Designing a minibinder for a DUF4375 protein

The target is a DUF4375 domain-containing protein from Eubacteriales, and the sequence may be just one domain of it. The site is mostly helical, with flanking loops, and mixes aromatic and methionine side chains with polar and charged ones.

Target sequence: MTYNAINELIASAESSGHENFWNYDGEIFMLFYDKFQYTPYADIPDTAFMYMEINNWQGMSVRCGVWQYYESGSFQKGKFERVISFLKTNGEKEMADIYACGIHDYANEKYQQNFDYPEEWFDETERVDKWISDYEKYIFKWMYDLIIAHKSDVLALGEA

Starting binder: RRPRFRIKPRSGDDEEDLRFILPYHFFQLNQFLANNPGASEDAFERYLRRFLRNIREILKFFQ

Folding the sequences together gives this model.
Amino acid sequence: MTYNAINELIASAESSGHENFWNYDGEIFMLFYDKFQYTPYADIPDTAFMYMEINNWQGMSVRCGVWQYYESGSFQKGKFERVISFLKTNGEKEMADIYACGIHDYANEKYQQNFDYPEEWFDETERVDKWISDYEKYIFKWMYDLIIAHKSDVLALGEA
Amino acid sequence: RRPRFRIKPRSGDDEEDLRFILPYHFFQLNQFLANNPGASEDAFERYLRRFLRNIREILKFFQ
């Protein structure tokens, strides 16, 4: 994506305000996806990493159930810990705590044949789903604020 | 046991919902590959079985 296309997207999102950010959040995810999908997560800058993970977490919750986010992430050492650490460091203890509730050993070999995960794991991810639904406006404002606070870093991803 | 796939259309438009659901899953697959370049064939197969199951269930919902 060119610098001008990124600038137009971010300017439109900013002028729309956080209450209308749901119109732009997916396009911004695709921007980071195009840049970082093949980049090891340890090498992705904090803004892009956190945006992609929280947007993915919220998006999978709303569209297919958050348990799939945790299932996929359980194969990647240290990813969940990075998300939790960032949230706690940045004053988001409640979001960090609810995010942590869905973390389980989905990657364990014993589940690979029948995907017969313990029932309580789904009870916990359904609680996470409910929190995400109840706090939808908060999460979208959080994503909006993250992007706008680091606008220059996002614009710098544009290709010359 | 009842499937846990609760696909909730955000826009009420199947193409719009698929436009974002699939990239969420492909992002996680590509991240698995990027973060595990030395993964054994067995480890990759374990991830892939779950990924393909999820994709299959998503596509069935929109048929």
């Amino acid at each position: 994506m060119t610098y001008n296309a990124i600038n137009e997207l971010i300017a439109s999102a900013e002028s729309s305000g956080h209450e209308n950010f749901w119109n732009y959040d997916g396009e911004i995810f695709m921007l980071f996806y195009d840049k970082f999908q093949y980049t090891p997560y340890a090498d992705i800058p904090d803004t892009a990493f956190m945006y992609m993970e929280i947007n993915n977490w919220q998006g999978m919750s709303v569209r297919c159930g958050v348990w799939q986010y945790y299932e996929s992430g359980s194969f990647q050492k240290g990813k969940f810990e990075r998300v939790i650490s960032f949230l706690k460091t940045n004053g988001e203890k409640e979001m960090a705590d609810i995010y942590a509730c869905g973390i389980h050993d989905y990657a364990n070999e014993k589940y690979q044949q029948n995907f017969d995960y313990p029932e309580e794991w789904f009870d916990e991810t359904e609680r996470v789903d409910k929190w995400i639904s109840d706090y939808e406006k908060y999460i979208f404002k959080w994503m909006y604020d993250l992007i706008i606070a680091h606008k220059s870093d996002v614009l710098a991803l544009g290709e010359a | 046991r009842r499937p846990r796939f609760r696909i909730k259309p955000r826009s009420g438009d199947d193409e719009e919902d698929l436009r974002f659901i699939l990239p969420y899953h492909f992002f996680q697959l590509n991240q698995f590959l990027a973060n595990n370049p030395g993964a054994s064939e067995d480890a990759f197969e374990r991830y892939l079985r779950r990924f393909l199951r999820n994709i299959r269930e998503i596509l069935k919902f929109f048929q």

The binder has 63 residues, forming an N-terminal loop and two helices. Every structure and binding effect here comes from computation, and none has been measured. Each mutant is built on the baseline, the best design so far, and its replacements are carried forward only if it beats that baseline. Replacements are always in the binder, and the partners named for them belong to the target.

The first mutant combines p.Arg10Lys, p.Gln31Asn and p.Tyr47Lys. Arg10 pairs with target Asp25, Gln31 hydrogen-bonds to the backbone of Phe36, Gln37 and Thr39, and Tyr47 rests on Ser72 and Phe75. This variant is predicted to bind far less strongly. Lys10 loses the salt bridge but stays near positive Arg63, Asn31 trades Phe36 for Gln76, and Lys47 still meets Phe75. Poorly compensated charge may contribute, though no single replacement can be blamed.

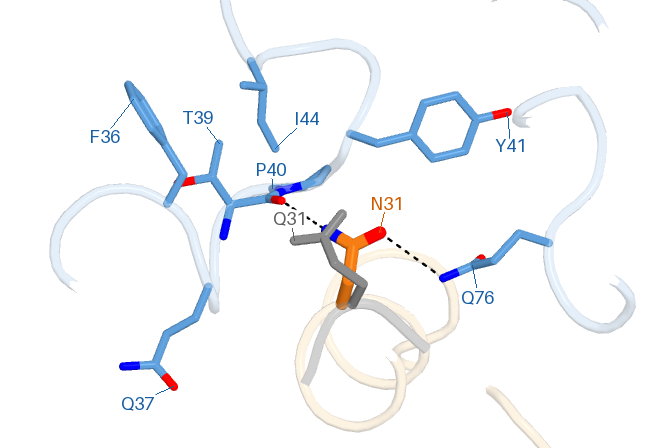
Binder p.Gln31Asn near target Phe36, Gln37, Thr39 and Gln76, with the old side chain gray, the new one orange and target residues blue. Only one of the repeated predictions is pictured each time, with dashes for its possible hydrogen bonds; the text follows the consensus of the predictions, so the two can differ.

Next come p.Ile7Asp, p.Asp17Glu, p.Phe20Tyr and p.Tyr47Asn. Ile7, Asp17 and Phe20 all meet target Arg63, while Tyr47 covers Ser72 and Phe75. Once these are introduced, the binder is predicted to become neither tighter nor weaker. Asp7 disengages, but Glu17 keeps the salt bridge, Tyr20 stays on Arg63 and Asn47 on Phe75, which may be enough.

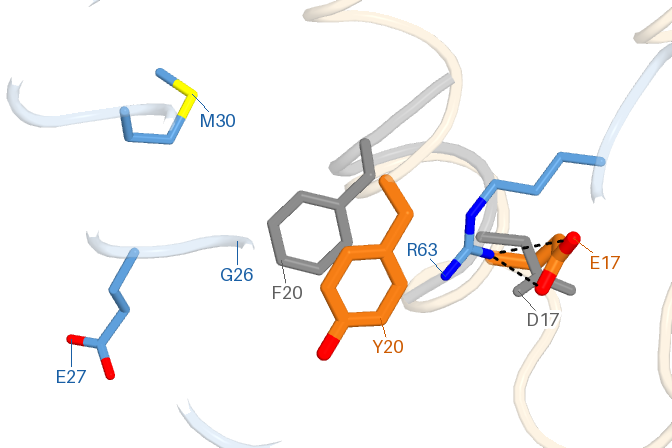
Binder p.Phe20Tyr and p.Asp17Glu near target Gly26, Glu27, Met30 and Arg63.

Binder Phe27 sits among target Phe29, Tyr33, Gln37 and Met52, Phe32 leans on Phe75, and Asn36 grazes that same ring. Together, p.Phe27Tyr, p.Phe32Leu and p.Asn36Gln are predicted to weaken binding. Tyr27 gains a hydrogen bond to Glu53, Leu32 still reaches Phe75, and Gln36 has no lasting partner. These contacts offer little explanation.

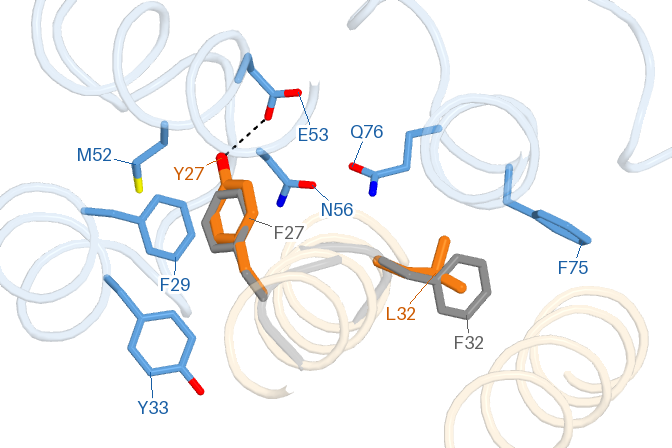
Binder p.Phe27Tyr and p.Phe32Leu near target Phe29, Tyr33, Met52, Glu53 and Phe75.

The following mutant carries p.His25Lys, p.Asn30Ser and p.Arg50Glu. His25 touches target Met60 and Gln68, and Asn30 touches Gln37 and Tyr38. Arg50 lies along Glu71, Phe75, Gln112 and Phe115, hydrogen-bonding to Tyr117 and the backbone of Tyr106 and Asn108. The variant is expected to bind much less strongly. Lys25 loses Gln68, Ser30 loses Tyr38, and Glu50 abandons the loop while putting negative charge beside Glu71, a likely source of repulsion.

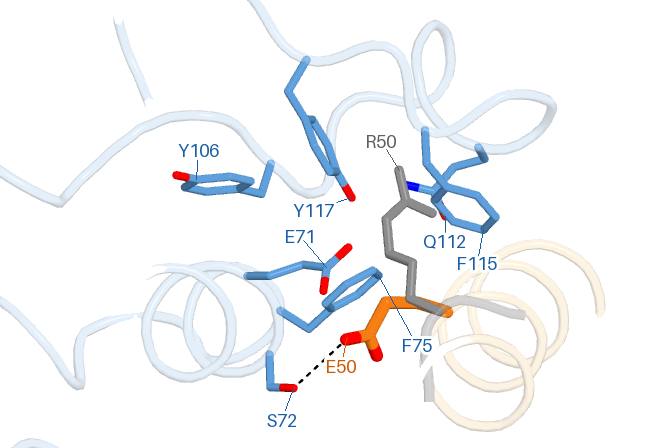
Binder p.Arg50Glu near target Glu71, Ser72, Phe75 and Tyr117.

With p.Ile7Gln, p.Tyr47Trp and p.Arg50Asn, the changes fall on Ile7 against target Arg63 and Cys64, Tyr47 against Ser72 and Phe75, and the Arg50 network. The modelled binder becomes far weaker. Gln7 disengages and Trp47 keeps only Phe75. Asn50 reaches Glu71, Gln112 and Phe115 but misses Tyr106, Asn108 and Tyr117. Since asparagine is neutral, arginine's reach and positive charge may be what is missed.

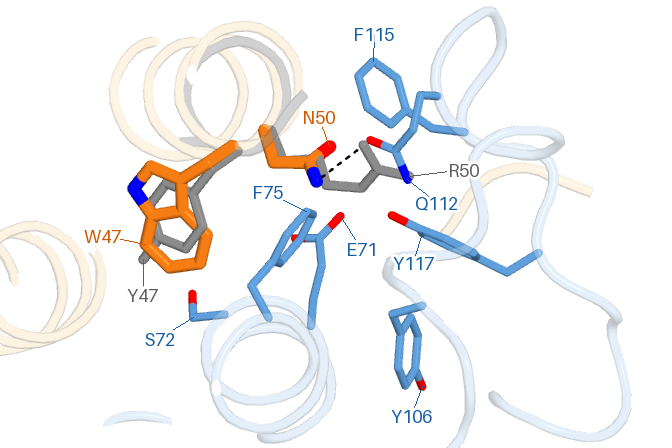
Binder p.Arg50Asn and p.Tyr47Trp near target Glu71, Phe75, Gln112 and Phe115.

In the first helix, Arg19 pairs with target Glu27, Asn30 hydrogen-bonds to Gln37, and Asn35 meets Pro40, Tyr41 and Gln76. The replacements p.Arg19Glu, p.Asn30Met and p.Asn35Ser weaken predicted binding. Glu19 loses its partner, Met30 swaps the hydrogen bond for contact with Tyr33, and Ser35 retains only the Tyr41 backbone bond. The combined loss of polar contacts is a plausible cause.

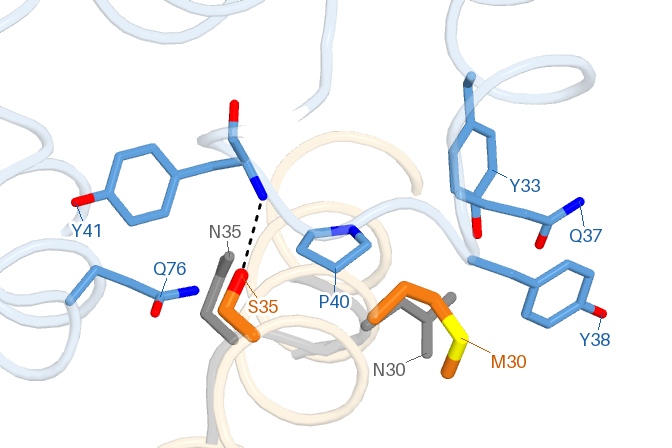
Binder p.Asn30Met and p.Asn35Ser near target Tyr33, Gln37, Tyr38 and Tyr41.

Another mutant joins p.Gln28Leu, p.Arg50Tyr and p.Arg53Tyr. Gln28 hydrogen-bonds to target Gln76 and Lys79, Arg50 bridges helix and loop, and Arg53 pairs with Glu71 while lying on Trp67 and Phe115. It is predicted to bind far less strongly. Leu28 meets Met60 and Ser72, Tyr50 touches only Glu71 and Ser72, and Tyr53 loses its hold. Rings seem poor substitutes for flexible cations around Glu71.

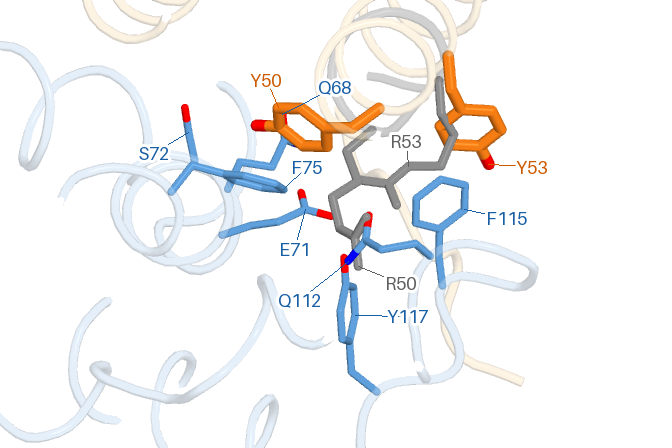
Binder p.Arg50Tyr and p.Arg53Tyr near target Glu71, Ser72, Phe115 and Tyr117.

Then come p.Arg4His, p.Ile21Asp, p.His25Ile and p.Asn54Leu. Arg4 pairs with target Glu119 and Glu126, Ile21 touches Arg63, His25 hydrogen-bonds to Gln68, and Asn54 to Glu71. With these in place, the binder is expected to become much weaker. His4, Asp21 and Ile25 all disengage, and Leu54 now meets Cys64. Such widespread loss suggests that the binder has shifted on the site.

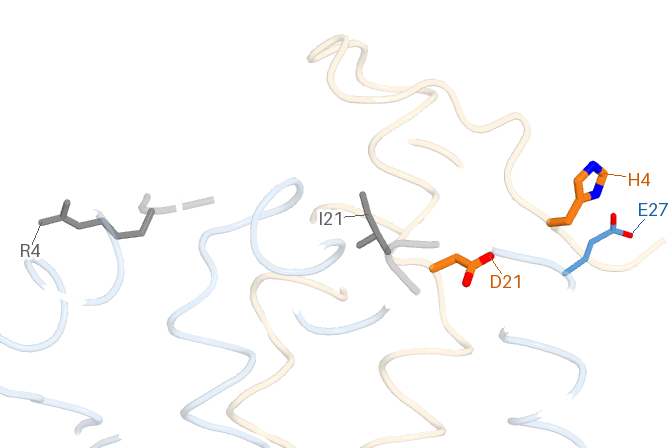
Binder p.Arg4His and p.Ile21Asp with target Glu27, the old binder laid onto the new pose.

Binder Phe5 lies on target Trp67 and Gln68, Phe27 occupies the pocket by Phe29, and Gln28 bonds to Gln76 and Lys79. Combined, p.Phe5Ile, p.Phe27Tyr and p.Gln28Gly have essentially no predicted effect on binding. Ile5 keeps its partners, Tyr27 again reaches Glu53, and Gly28 makes only glancing contact. Gln28's hydrogen bonds may be dispensable, or their loss may be offset.

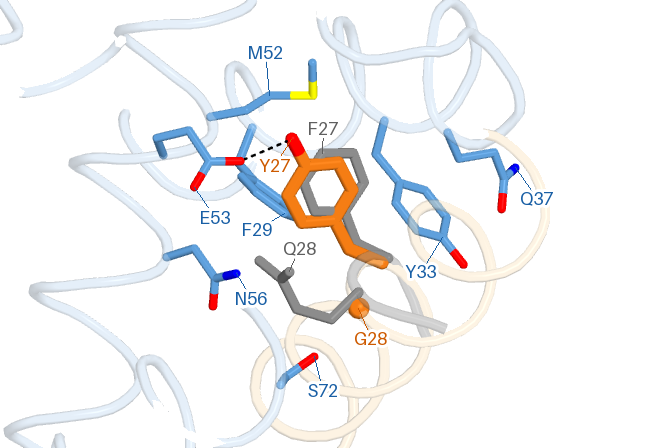
Binder p.Phe27Tyr and p.Gln28Gly near target Phe29, Tyr33, Glu53 and Ser72.

The next set is p.Arg4Asn, p.Lys8Met, p.Phe27Leu and p.Ala34Gly. Arg4 holds target Glu119 and Glu126, Lys8 shares a backbone hydrogen bond with Arg63, Phe27 fills its pocket, and Ala34 touches Tyr38 and Pro40. This variant is computed to bind much less strongly. Leu27 keeps the same neighbors, but Asn4 disengages, and Met8 and Gly34 scarcely reach the target. Loosening both the N-terminal loop and the helix end may be responsible.

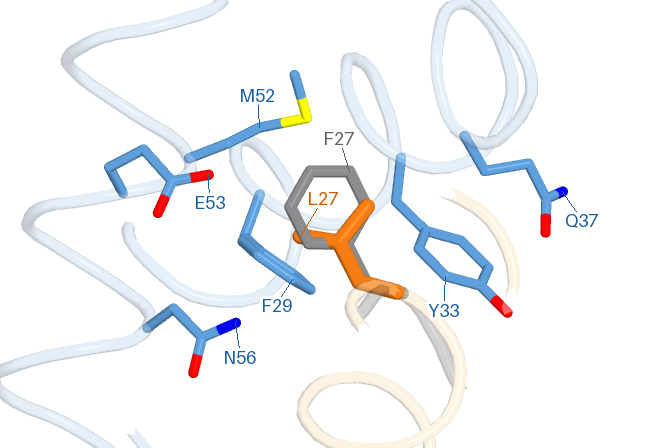
Binder p.Phe27Leu near target Phe29, Tyr33, Gln37 and Met52.

Binder Arg10 pairs with target Asp25 but crowds the like-charged Arg63, Phe20 covers Gly26 and Arg63, and Phe27 lies by Phe29 and Met52. Once p.Arg10Gln, p.Phe20Ile and p.Phe27Tyr are introduced, the binder is predicted to become tighter, and this mutant becomes the baseline. Gln10 hydrogen-bonds to the Val62 backbone, Ile20 stays on Arg63, and Tyr27 bonds to Glu53. Relieved repulsion may help alongside the new bonds, since Tyr27 has not sufficed in other combinations.

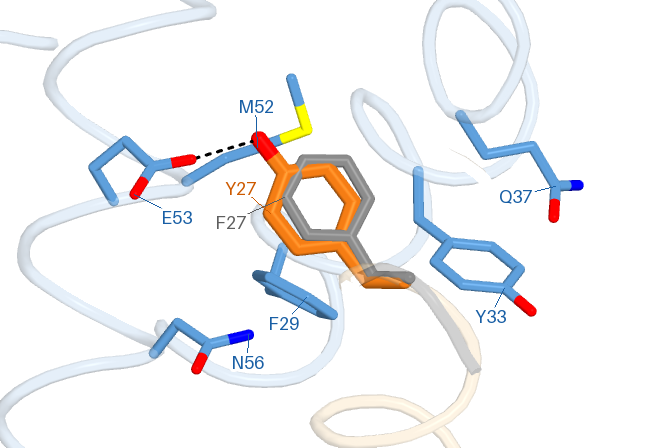
Binder p.Phe27Tyr near target Phe29, Tyr33, Met52 and Glu53.

On this baseline, Lys8 and Ile21 meet target Arg63, His25 meets Met60 and Gln68, and Asn54 meets Gln68 and Glu71. Together, p.Lys8Ser, p.Ile21Leu, p.His25Tyr and p.Asn54Gln are expected to weaken binding. Tyr25 preserves its contacts, but Ser8 loses the backbone bond, Leu21 loses Cys64, and Gln54 trades Gln68 for Ser72. Small losses of fit may add up.

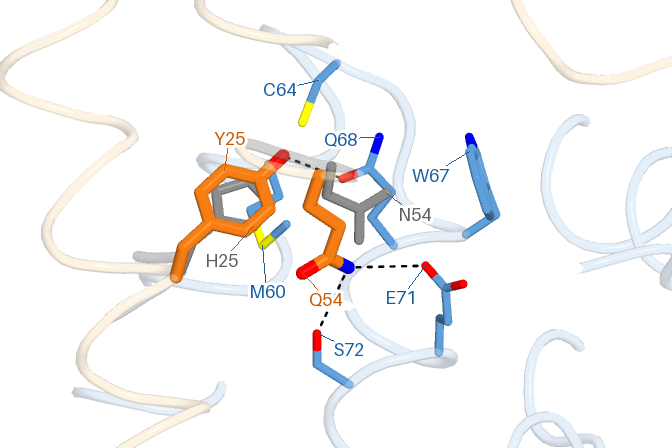
Binder p.His25Tyr and p.Asn54Gln near target Met60, Gln68, Glu71 and Ser72.

A further mutant has p.Gln10Tyr, p.Ile21Pro and p.Phe32Tyr. Gln10 bonds to target Val62, Ile21 rests on Arg63 and Cys64, and Phe32 on Phe75. This variant is predicted to bind less strongly. Tyr10 disengages, while Pro21 and Tyr32 keep their partners. The lost hydrogen bond could matter, as could proline's tendency to distort a helix.

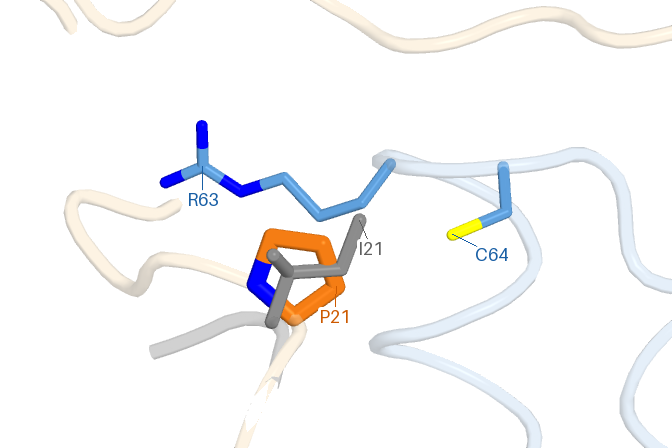
Binder p.Ile21Pro beside target Arg63 and Cys64.

Next are p.Arg6Lys, p.Gln28Leu, p.Asn35Ser and p.Tyr47Phe. Arg6 pairs with target Glu126, Gln28 bonds to Gln76 and Lys79, Asn35 to Tyr41 and Gln76, and Tyr47 covers Ser72 and Phe75. The modelled binder becomes tighter, and this mutant is the new baseline. Lys6 keeps the salt bridge, Ser35 the Tyr41 bond and Phe47 its partners, while Leu28 nestles against Met60, Tyr69 and Ser72. That hydrophobic fit may help, although Leu28 and Ser35 each appeared earlier in mutants that fared worse.

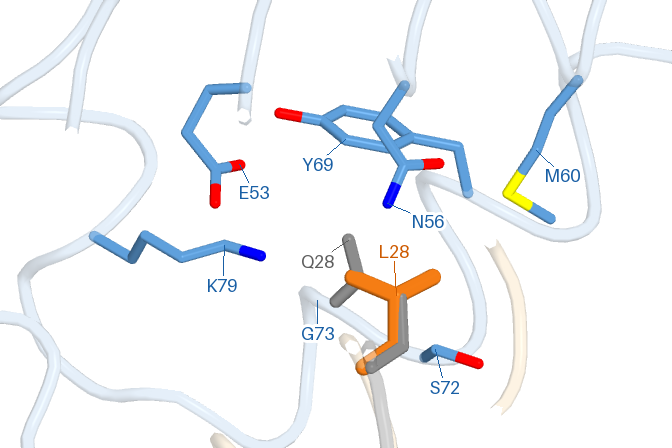
Binder p.Gln28Leu near target Met60, Tyr69, Ser72 and Lys79.

Binder Pro23 touches target Met30 and Tyr33, Asp42 lies near the like-charged Glu109, and Ala43 brushes Phe75. Introducing p.Pro23Lys, p.Asp42Ala and p.Ala43Ser leaves predicted binding about the same. Lys23 meets Phe29 and Met30, Ala42 stands clear, and Ser43 remains marginal. Removing the charge clash brings no net gain, perhaps because it is peripheral.

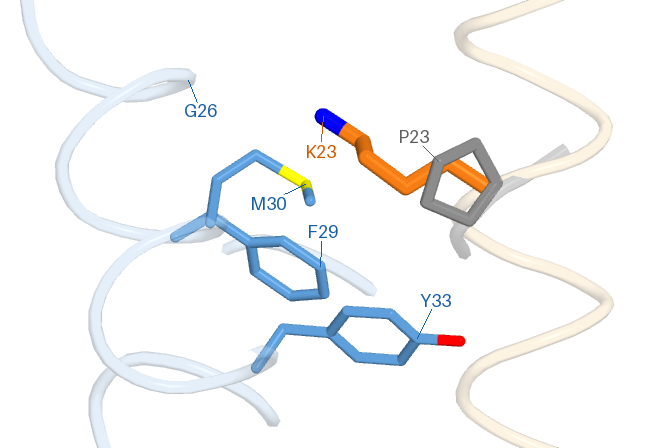
Binder p.Pro23Lys near target Phe29, Met30 and Tyr33.

The following mutant combines p.His25Phe, p.Asn30Trp, p.Arg46Met and p.Arg53Met. His25 touches target Met60 and Gln68, Asn30 bonds to Gln37, Arg46 meets Phe75, Glu109 and the Ala107 backbone, and Arg53 pairs with Glu71. It is expected to bind far less strongly. Phe25 and Trp30 add contacts, but Met46 touches only Gln112 and Met53 only Phe115. Methionine has length without charge, which likely suits this acidic region poorly.

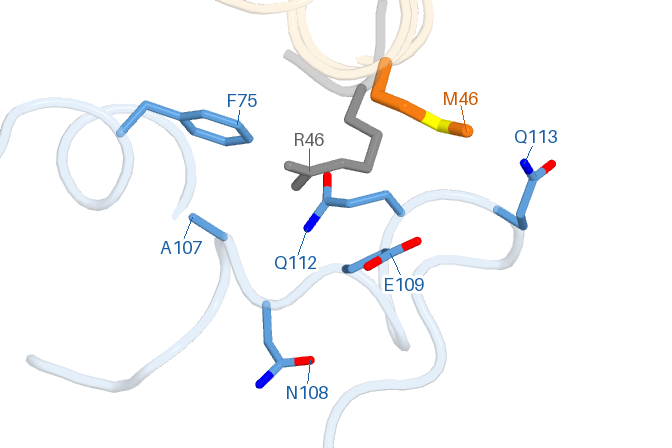
Binder p.Arg46Met near target Phe75, Ala107, Glu109 and Gln112.

Binder Glu16 has no regular partner, Pro23 touches target Met30 and Tyr33, Tyr27 bonds to Glu53, and Leu28 lies on Met60 and Tyr69. Once p.Glu16Lys, p.Pro23Ser, p.Tyr27Phe and p.Leu28Glu are introduced, the binder is predicted to become weaker. Lys16 stays free, Ser23 makes only light contact, and Phe27 cannot bond to Glu53. Glu28 pairs with Lys79, but approaching Glu53 and giving up the hydrophobic contacts may cost more.

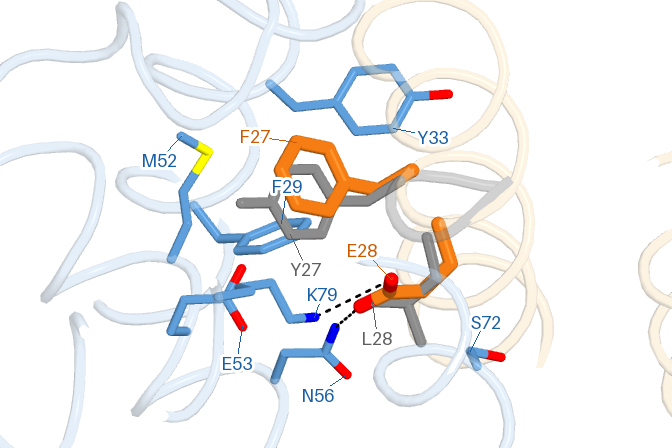
Binder p.Tyr27Phe and p.Leu28Glu near target Phe29, Glu53, Asn56 and Lys79.

Binder Arg4 engages target Trp67, Phe115, Glu119 and Phe122, Lys8 and Asp17 hold Arg63, and Arg49 skims Gln112 and Gln113. Together, p.Arg4Gly, p.Lys8Arg, p.Asp17Arg and p.Arg49His weaken computed binding. Arg8 keeps the backbone bond and His49 meets Gln112 and Phe115, but Gly4 only grazes Trp67, and Arg17 turns to Trp22 and Asn23. The lost salt bridges are a likely reason.

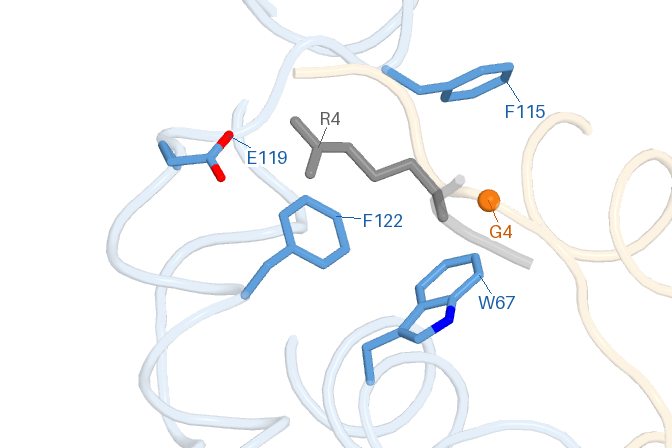
Binder p.Arg4Gly near target Trp67, Phe115, Glu119 and Phe122.

The best design overall carries p.Arg6Lys, p.Arg10Gln, p.Phe20Ile, p.Phe27Tyr, p.Gln28Leu, p.Asn35Ser and p.Tyr47Phe. It is predicted to bind better than the start, with a confidently modelled interface.

Final binder: RRPRFKIKPQSGDDEEDLRIILPYHFYLLNQFLASNPGASEDAFERFLRRFLRNIREILKFFQ

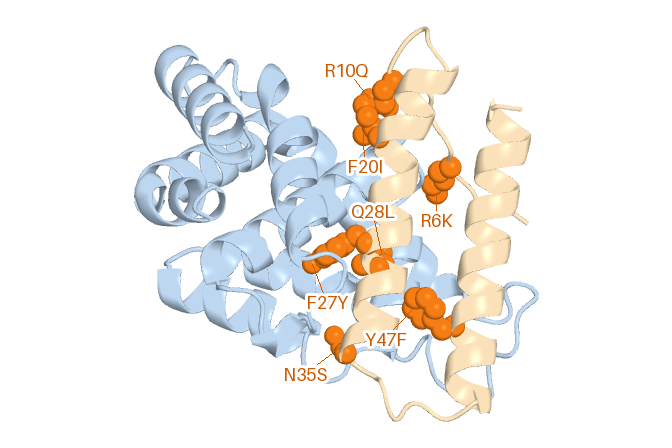
The whole final complex, with the target pale blue, the binder pale orange and side chains that differ from the start as orange spheres.

Because replacements always came in groups, what this target wants has to be inferred. The predictions favor a first helix with a largely hydrophobic face. Binder Tyr24, never varied, lies against target Phe29, Asn55 and Met60. Tyr27 fills the pocket by Phe29, Tyr33 and Met52 while bonding to Glu53, and Leu28 covers Met60 and Tyr69. Binder Phe32 and Phe47 supply rings against target Phe75. Around target Arg63, the favored binder has neutral Gln10, acidic Asp17, nonpolar Ile20 and Ile21, and the backbone bond from Lys8.

The predictions also favor long, positive side chains facing the acidic patches: binder Arg4 and Lys6 toward target Glu119 and Glu126, and binder Arg46, Arg50 and Arg53 toward target Glu71 and the loop around Glu109. Every mutant that gave up Arg4, Arg46, Arg50 or Arg53 fared worse, usually by a wide margin. The modelled results argue against placing acids near target Glu53 or Glu71, and against trading these arginines for short, aromatic or nonpolar side chains.